Side-chain swaps in an antibody against a DUF4325 protein

The target is a DUF4325 domain-containing protein from Fusobacteriaceae.

Target sequence: MTIKIINFIEHGPEVLFNKISENLKKKKNIILDFHSLESLNYGFLEESIGKLLDSYTFEALQFKITFKNVDVGIKEMLAKIIKEKSL

Starting antibody Fv: VH: QVQLVQSGAEVKKPGASVKVSCKASGYNANAQMIHWVRQAPGQGLEWVGWIIINIGIIFYAQKFRGRVTMTRDTSISTAYMELSRLRSDDTAVYYCARVSAVDDGVLKMYWGRGTLVTVSS VL: QAVLTQPPSVSGAPGQRVTISCTGSSSNIGGGYRVHWYQQLPGTAPKLLIYGDNKRASGVPDRFSGSKSGTSASLAITGLQAEDEADYYCQSFDRSRDGNVFGGGTQLTVL

In silico complex, binder last:
């Protein structure tokens, strides 16, 4: 299942969170595709992907979620979110 | 079943560098976070850092920033930790560890047997 | 001093309950960061016991449990067995050090 992040920017982080969570409950492998995004609001990431880490450790998610086309600035934001919520 | 095979013990002089390898075998060897933890003889555990292989994110403990480099070669399922400008207080067993989600998302952590690095003049 | 404070040793008889404390600060446990627990048998690598404050890792019997309150966490072991004789470490993220920190370790002796 490929989820193009750009399609969720206007709908907000909660809609993205729900879409990811729905597919995780169905035990589907997920590709998060950041194509066409050079930057992204930190709060958007925190309230979508970051919120997943309230229920899952990153170690559990790493086998189900693949990140694709991630710009360096967005990687830095993901690192900030992950480091506090990993083992 | 996942196994982590680490490179053999090393004896180094102060100022040298050491590169420890950690090869994963078994199911899902490619895309995961690898943790590095060390333990000086008779002492407790100390976190060195981690690398998330598939997105290229690396995170080092402050104490080691500027001296540690974590890399990987996915073609041989091997992670590396290199520590430079070694000091005698870097003498420790260096462990790599990986986590799998098993049985309904319950975690299991796999550890290498450790690599003893001895730094002495 | 270790960032997370643990008693250096605890002991108990077979079948008893023991607890191991892990005392932190507002920069780690008290800041809401998760606590994880590791067991290290003599001469071996560590093993994950408890993660995310209170979740048991795979293969860990339910006589091991974790809890967290305020700036402290606790590992409880009931029905103590000889094979539980080991060193135990707590771990959390520490915001002021920007990284993971371990407790100093607790040596459990089964008498």
């Amino acid at each position: 299942m490929t989820i193009k992040i750009i399609n969720f920017i206007e709908h907000g982080p909660e809609v993205l969170f729900n879409k990811i969570s729905e597919n995780l409950k169905k035990k589907k492998n997920i590709i998060l595709d950041f194509h066409s995004l050079e930057s992204l609001n930190y709060g958007f990431l925190e309230e979508s992907i970051g919120k997943l880490l309230d229920s899952y450790t990153f170690e559990a998610l790493q086998f189900k979620i693949t990140f694709k086309n991630v710009d360096v600035g967005i990687k830095e934001m993901l690192a900030k979110i992950i480091k506090e919520k990993s083992l | 079943q996942v196994q982590l095979v680490q490179s053999g013990a090393e004896v180094k002089k102060p100022g040298a560098s050491v590169k420890v390898s950690c090869k994963a075998s078994g199911y899902n060897a490619n895309a995961q976070m690898i943790h590095w933890v060390r333990q000086a003889p008779g002492q407790g555990l100390e976190w060195v850092g981690w690398i998330i292989i598939n997105i290229g994110i690396i995170f080092y403990a402050q104490k080691f920033r500027g001296r540690v480099t974590m890399t990987r070669d996915t073609s041989i399922s091997t992670a590396y930790m290199e520590l430079s400008r070694l000091r005698s207080d870097d003498t420790a067993v260096y462990y790599c560890a990986r986590v799998s989600a098993v049985d309904d998302g319950v975690l299991k952590m796999y550890w290498g047997r450790g690599t003893l690095v001895t730094v002495s003049s | 001093q270790a960032v997370l404070t643990q008693p250096p040793s605890v002991s108990g008889a077979p079948g008893q309950r023991v607890t191991i404390s892990c005392t932190g600060s507002s920069s780690n446990i008290g800041g809401g960061y998760r606590v994880h627990w590791y067991q290290q048998l003599p001469g071996t690598a560590p093993k994950l016991l408890i993660y995310g404050d209170n979740k048991r890792a795979s293969g860990v019997p339910d006589r091991f449990s974790g809890s967290k309150s305020g700036t402290s966490a606790s590992l409880a072991i009931t029905g103590l067995q000889a094979e539980d004789e080991a060193d135990y470490y707590c771990q959390s993220f520490d915001r002021s050090r920007d990284g993971n920190v371990f407790g100093g370790g607790t040596q459990l002796t089964v008498l």

All structures and changes in binding described here are computed predictions, not laboratory measurements.

Introducing H:I57L into CDR-H2 lowers predicted affinity relative to the starting antibody, the initial reference. (H: and L: mark the antibody's heavy and light chains, each numbered sequentially; target residues have no prefix.) Leucine rests against the helical residue A79 just as isoleucine does, but hydrogen bonds are lost elsewhere, between H:V99 and Q62 and from L:R34 to the backbone of L53 and K85. The altered branching may shift how the antibody sits.

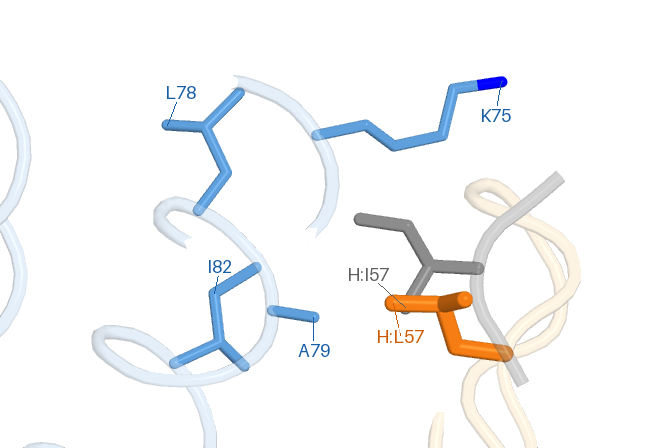
H:I57L is shown with the old side chain in gray, the new one in orange, and target residues K75, L78, A79 and I82 in blue. Only one of the repeated predictions is pictured each time, with dashes for its possible hydrogen bonds; the discussion ignores those that don't recur across predictions.

The H:A31K variant, modelled with the target, appears to be a stronger binder and becomes the reference. In CDR-H1, alanine only grazes Q62 and F63, whereas lysine forms a hydrogen bond with T66 on a target strand. Its longer reach and polar tip plausibly outweigh the loss of packing between H:Q32 and Q62.

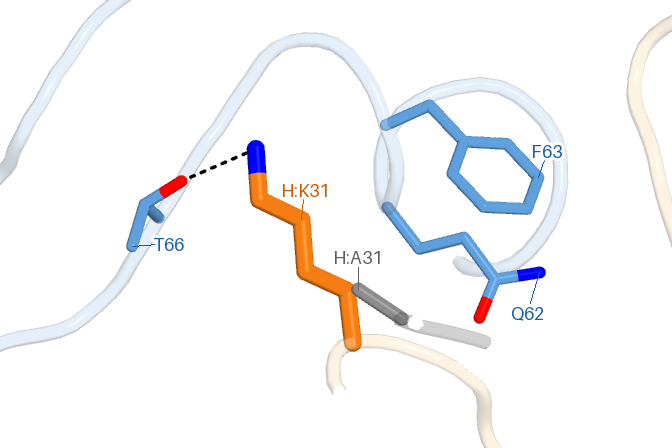
H:A31K is shown with target residues Q62, F63 and T66.

Predicted binding by the L:D98R variant trails far behind that of the reference. The CDR-L3 aspartate forms a salt bridge with K83, while arginine finds no stable partner. Reversing the charge removes an attraction and probably adds repulsion from the lysine, so aspartate stays.

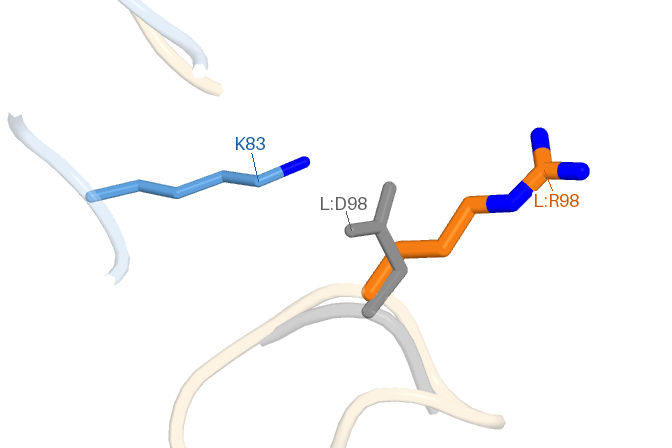
L:D98R is shown with target residue K83.

Following H:A101P, computed binding is enhanced, and this design becomes the reference. The CDR-H3 alanine lies at the edge of contact with E59, A60 and F63. Proline settles against A60 and F63, and neighboring H:S100 also gains packing with F63. The ring may both fill space beside this helix and stiffen the antibody loop.

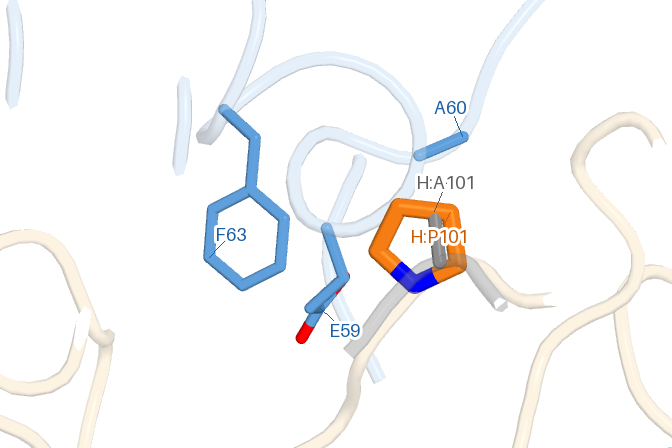
H:A101P is shown with target residues E59, A60 and F63.

Binding after H:K31I/H:V99I is predicted to be worse than that of the reference, and neither swap is kept. At H:31, isoleucine gives up the lysine's contact with F63 and its bond to T66. At H:99 in CDR-H3, isoleucine still meets E59 and L87, but the backbone hydrogen bond with Q62 disappears. New packing elsewhere, including H:I52 against I82, apparently does not compensate. Either swap, or both, could be responsible.

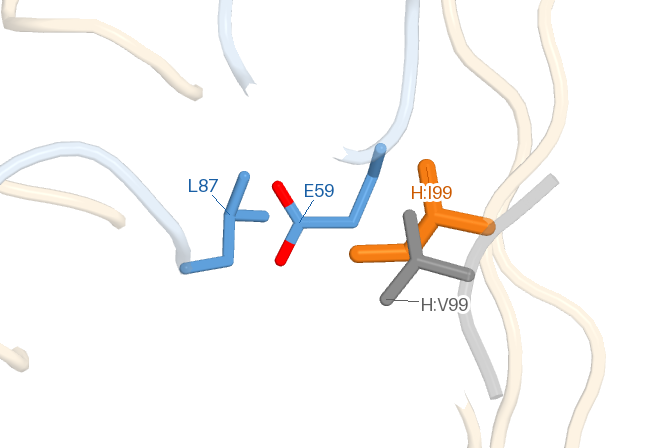
H:V99I is shown with target residues E59 and L87.

Introducing H:S100V into CDR-H3 leaves predicted affinity about the same. Serine and valine both lie against F63, so a more hydrophobic side chain seems to add little here by itself. The reference keeps serine.

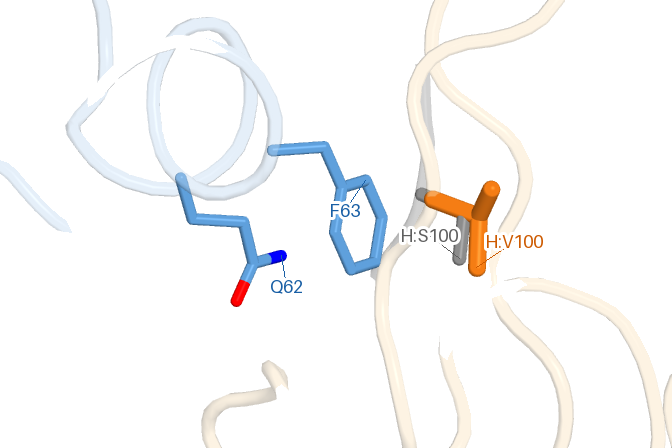
H:S100V is shown with target residues Q62 and F63.

The modelled L:D98T variant appears to be a weaker binder and is set aside. Threonine only brushes K83 and cannot form the salt bridge. The penalty is smaller than with arginine, suggesting an order of preference opposite this lysine: negative, then neutral, then positive.

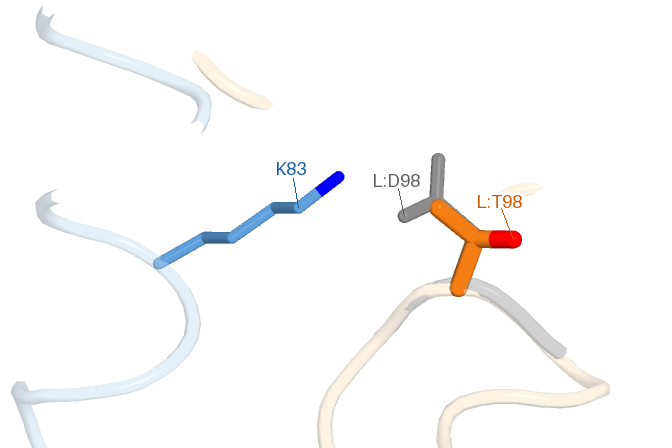
L:D98T is shown with target residue K83.

Computed binding by the L:Y51F variant resembles that of the reference, which stands. Either ring at this framework position makes only glancing contact with T57 and L87, so the hydroxyl seems dispensable. The bond from H:K31 to T66 also vanishes without evident cost, a reason not to give that bond too much weight.

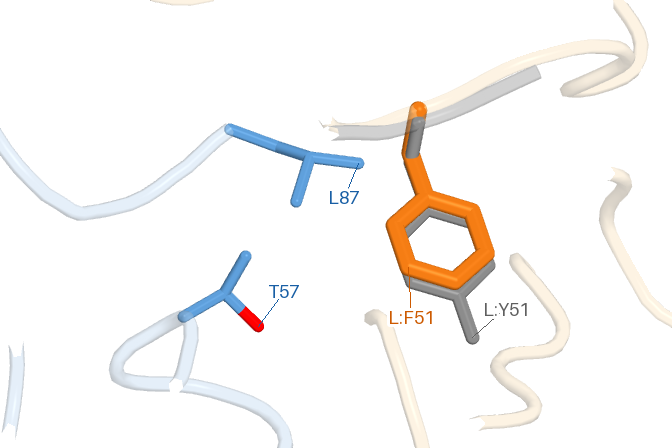
L:Y51F is shown with target residues T57 and L87.

Following H:I55T/H:S100V, predicted binding is enhanced, and both swaps enter the reference. In CDR-H2, threonine preserves the backbone hydrogen bond with K75 but, in this model, lacks the isoleucine's packing against F67. H:V100 only skims F63. Elsewhere, H:Q32 gains a hydrogen bond to Q62, while H:K31 loses its bond to T66 and H:H35 its packing with L87. Because H:S100V alone makes little difference, the gain probably depends on the smaller, more polar residue at H:55, either by itself or together with the valine.

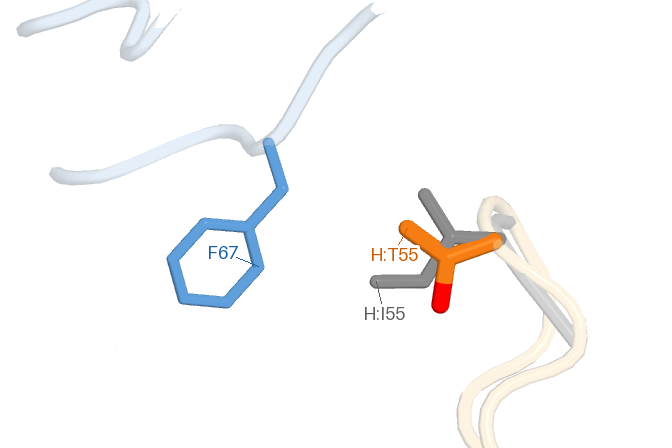
H:I55T is shown with target residue F67.

Binding after H:P101L is computed to be worse than that of the reference, so proline remains. Although larger, leucine makes only marginal contact with A60 and F63, whereas proline sits against F63. H:V100 gains packing with F63, but H:K31 loses it, and H:V99 no longer rests on L87. Since both alanine and leucine fall short, proline's shape or rigidity likely matters more than hydrophobic bulk.

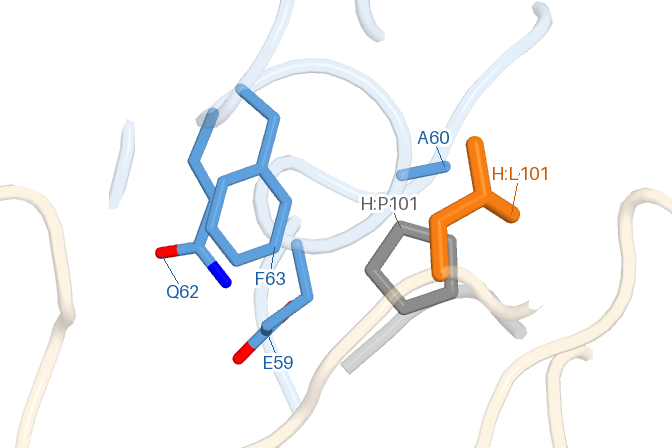
H:P101L is shown with target residues E59, A60, Q62 and F63.

Introducing H:N28G into CDR-H1 keeps predicted affinity roughly level, and the swap is not carried forward. Glycine gives up most of the asparagine's contact with F63, and the bond from H:Q32 to Q62 is lost. Meanwhile H:H35 regains L87 and L:R34 bonds to the backbone of Y56, so gains and losses may cancel.

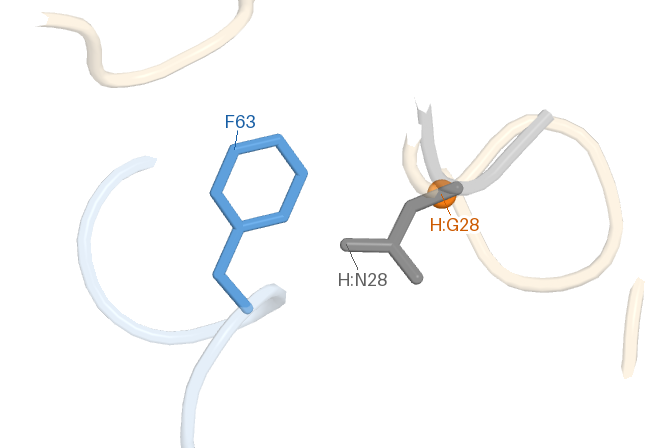
H:N28G is shown with target residue F63.

The H:L107W variant, modelled in the complex, appears to be a much weaker binder and is dropped. The CDR-H3 leucine lightly touches T57, E59, A60 and L87. Tryptophan presses against T57, E59 and L87, and other contacts appear, although framework residue L:L48 loses its packing with L87. The contacts alone do not explain so large a decline; the bulky ring may crowd the place where both antibody chains meet L87.

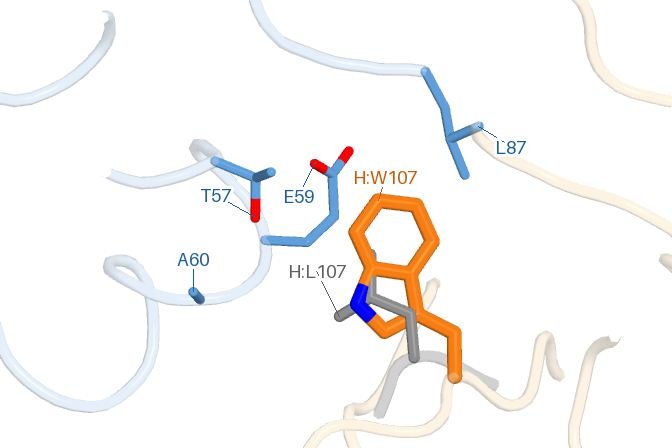
H:L107W is shown with target residues T57, E59, A60 and L87.

Predicted binding by the H:M33H variant falls far short of that of the reference, which retains methionine. In CDR-H1, histidine preserves contact with F58 and the backbone bond with Q62, and adds a hydrogen bond to E59. However, it loses the packing against S86, and adjacent H:Q32 loses its hold on Q62 and F63. A flexible, nonpolar chain seems to fit this site better than a rigid, polar ring.

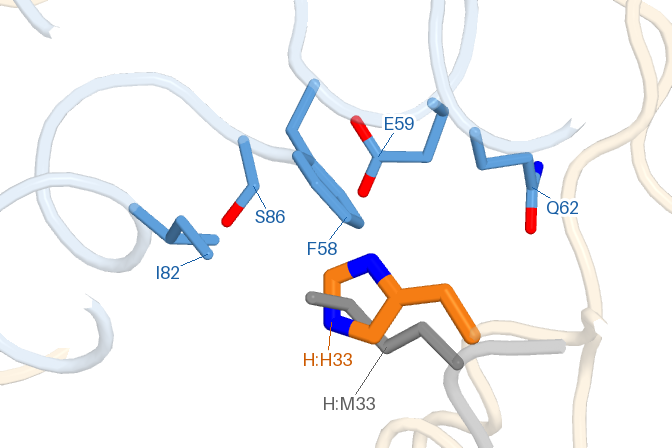
H:M33H is shown with target residues F58, E59, Q62, I82 and S86.

Following L:R34Y, computed binding is sharply reduced, and the reference is unchanged. The CDR-L1 arginine donates hydrogen bonds to the backbone of L53 and D54, near the end of a helix. Tyrosine instead leans on T57 and K85. Exposed carbonyls at a helix end suit a positively charged donor, which aromatic packing probably cannot replace.

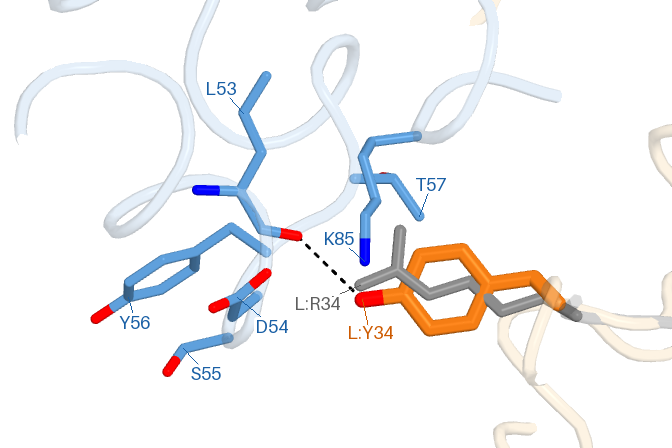
L:R34Y is shown with target residues L53, D54, S55, Y56, T57 and K85.

Binding after H:Y27N is predicted to be better than that of the reference, and the swap is kept. The CDR-H1 tyrosine lies against F63, whereas asparagine has no lasting contact with the target; H:V100 now closes onto F63. Removing the large ring may let the loops settle around that residue, though the contacts give no firm explanation.

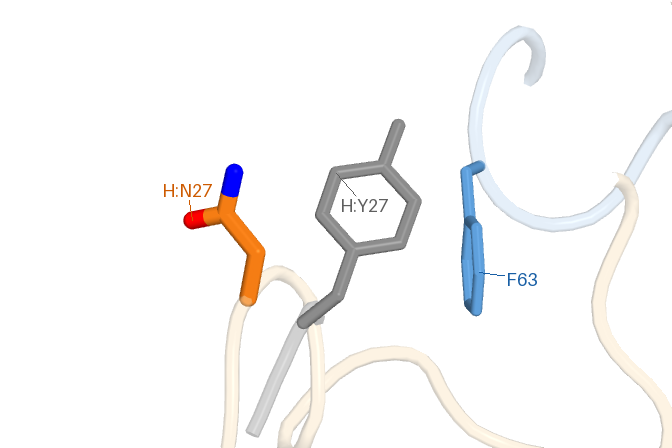
H:Y27N is shown with target residue F63.

This last design is the best overall. It carries H:Y27N/H:A31K/H:I55T/H:S100V/H:A101P, has a confidently modelled interface, and is predicted to bind far better than the starting antibody.

Final antibody Fv: VH: QVQLVQSGAEVKKPGASVKVSCKASGNNANKQMIHWVRQAPGQGLEWVGWIIINTGIIFYAQKFRGRVTMTRDTSISTAYMELSRLRSDDTAVYYCARVVPVDDGVLKMYWGRGTLVTVSS VL: QAVLTQPPSVSGAPGQRVTISCTGSSSNIGGGYRVHWYQQLPGTAPKLLIYGDNKRASGVPDRFSGSKSGTSASLAITGLQAEDEADYYCQSFDRSRDGNVFGGGTQLTVL

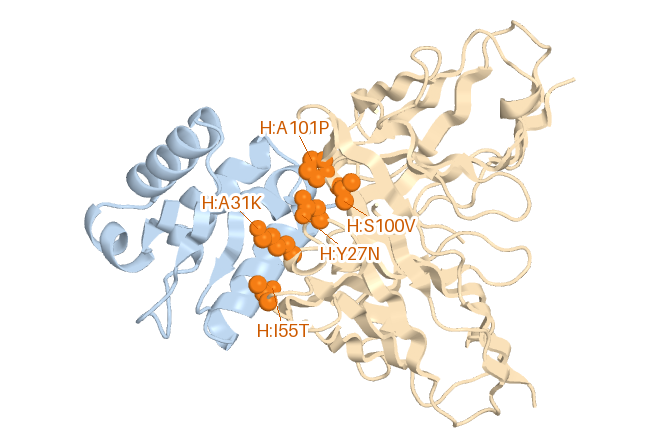
The whole final complex is shown with the target in pale blue, the antibody in pale orange, and side chains that differ from the start as orange spheres.

The predictions favor a binder that fits closely around the target helix bearing F58, A60, Q62 and F63. That means flexible, nonpolar methionine at H:33, proline at H:101 and lysine at H:31. Asparagine is preferred to tyrosine at H:27, and threonine to isoleucine at H:55, at least alongside H:V100. Against the helix bearing A79, H:W50 and H:I57 supply hydrophobic packing, with isoleucine preferred to leucine. The light chain is best served by an acidic residue at L:98 opposite K83 and by arginine at L:34 for the backbone around L53 and D54, while residues from both chains surround L87.

Positions H:28, H:100 and L:51 tolerate the swaps tried. The predictions most strongly disfavor a positive charge at L:98, tyrosine at L:34, histidine at H:33 and the bulk of tryptophan at H:107, even where the new side chain makes contacts of its own.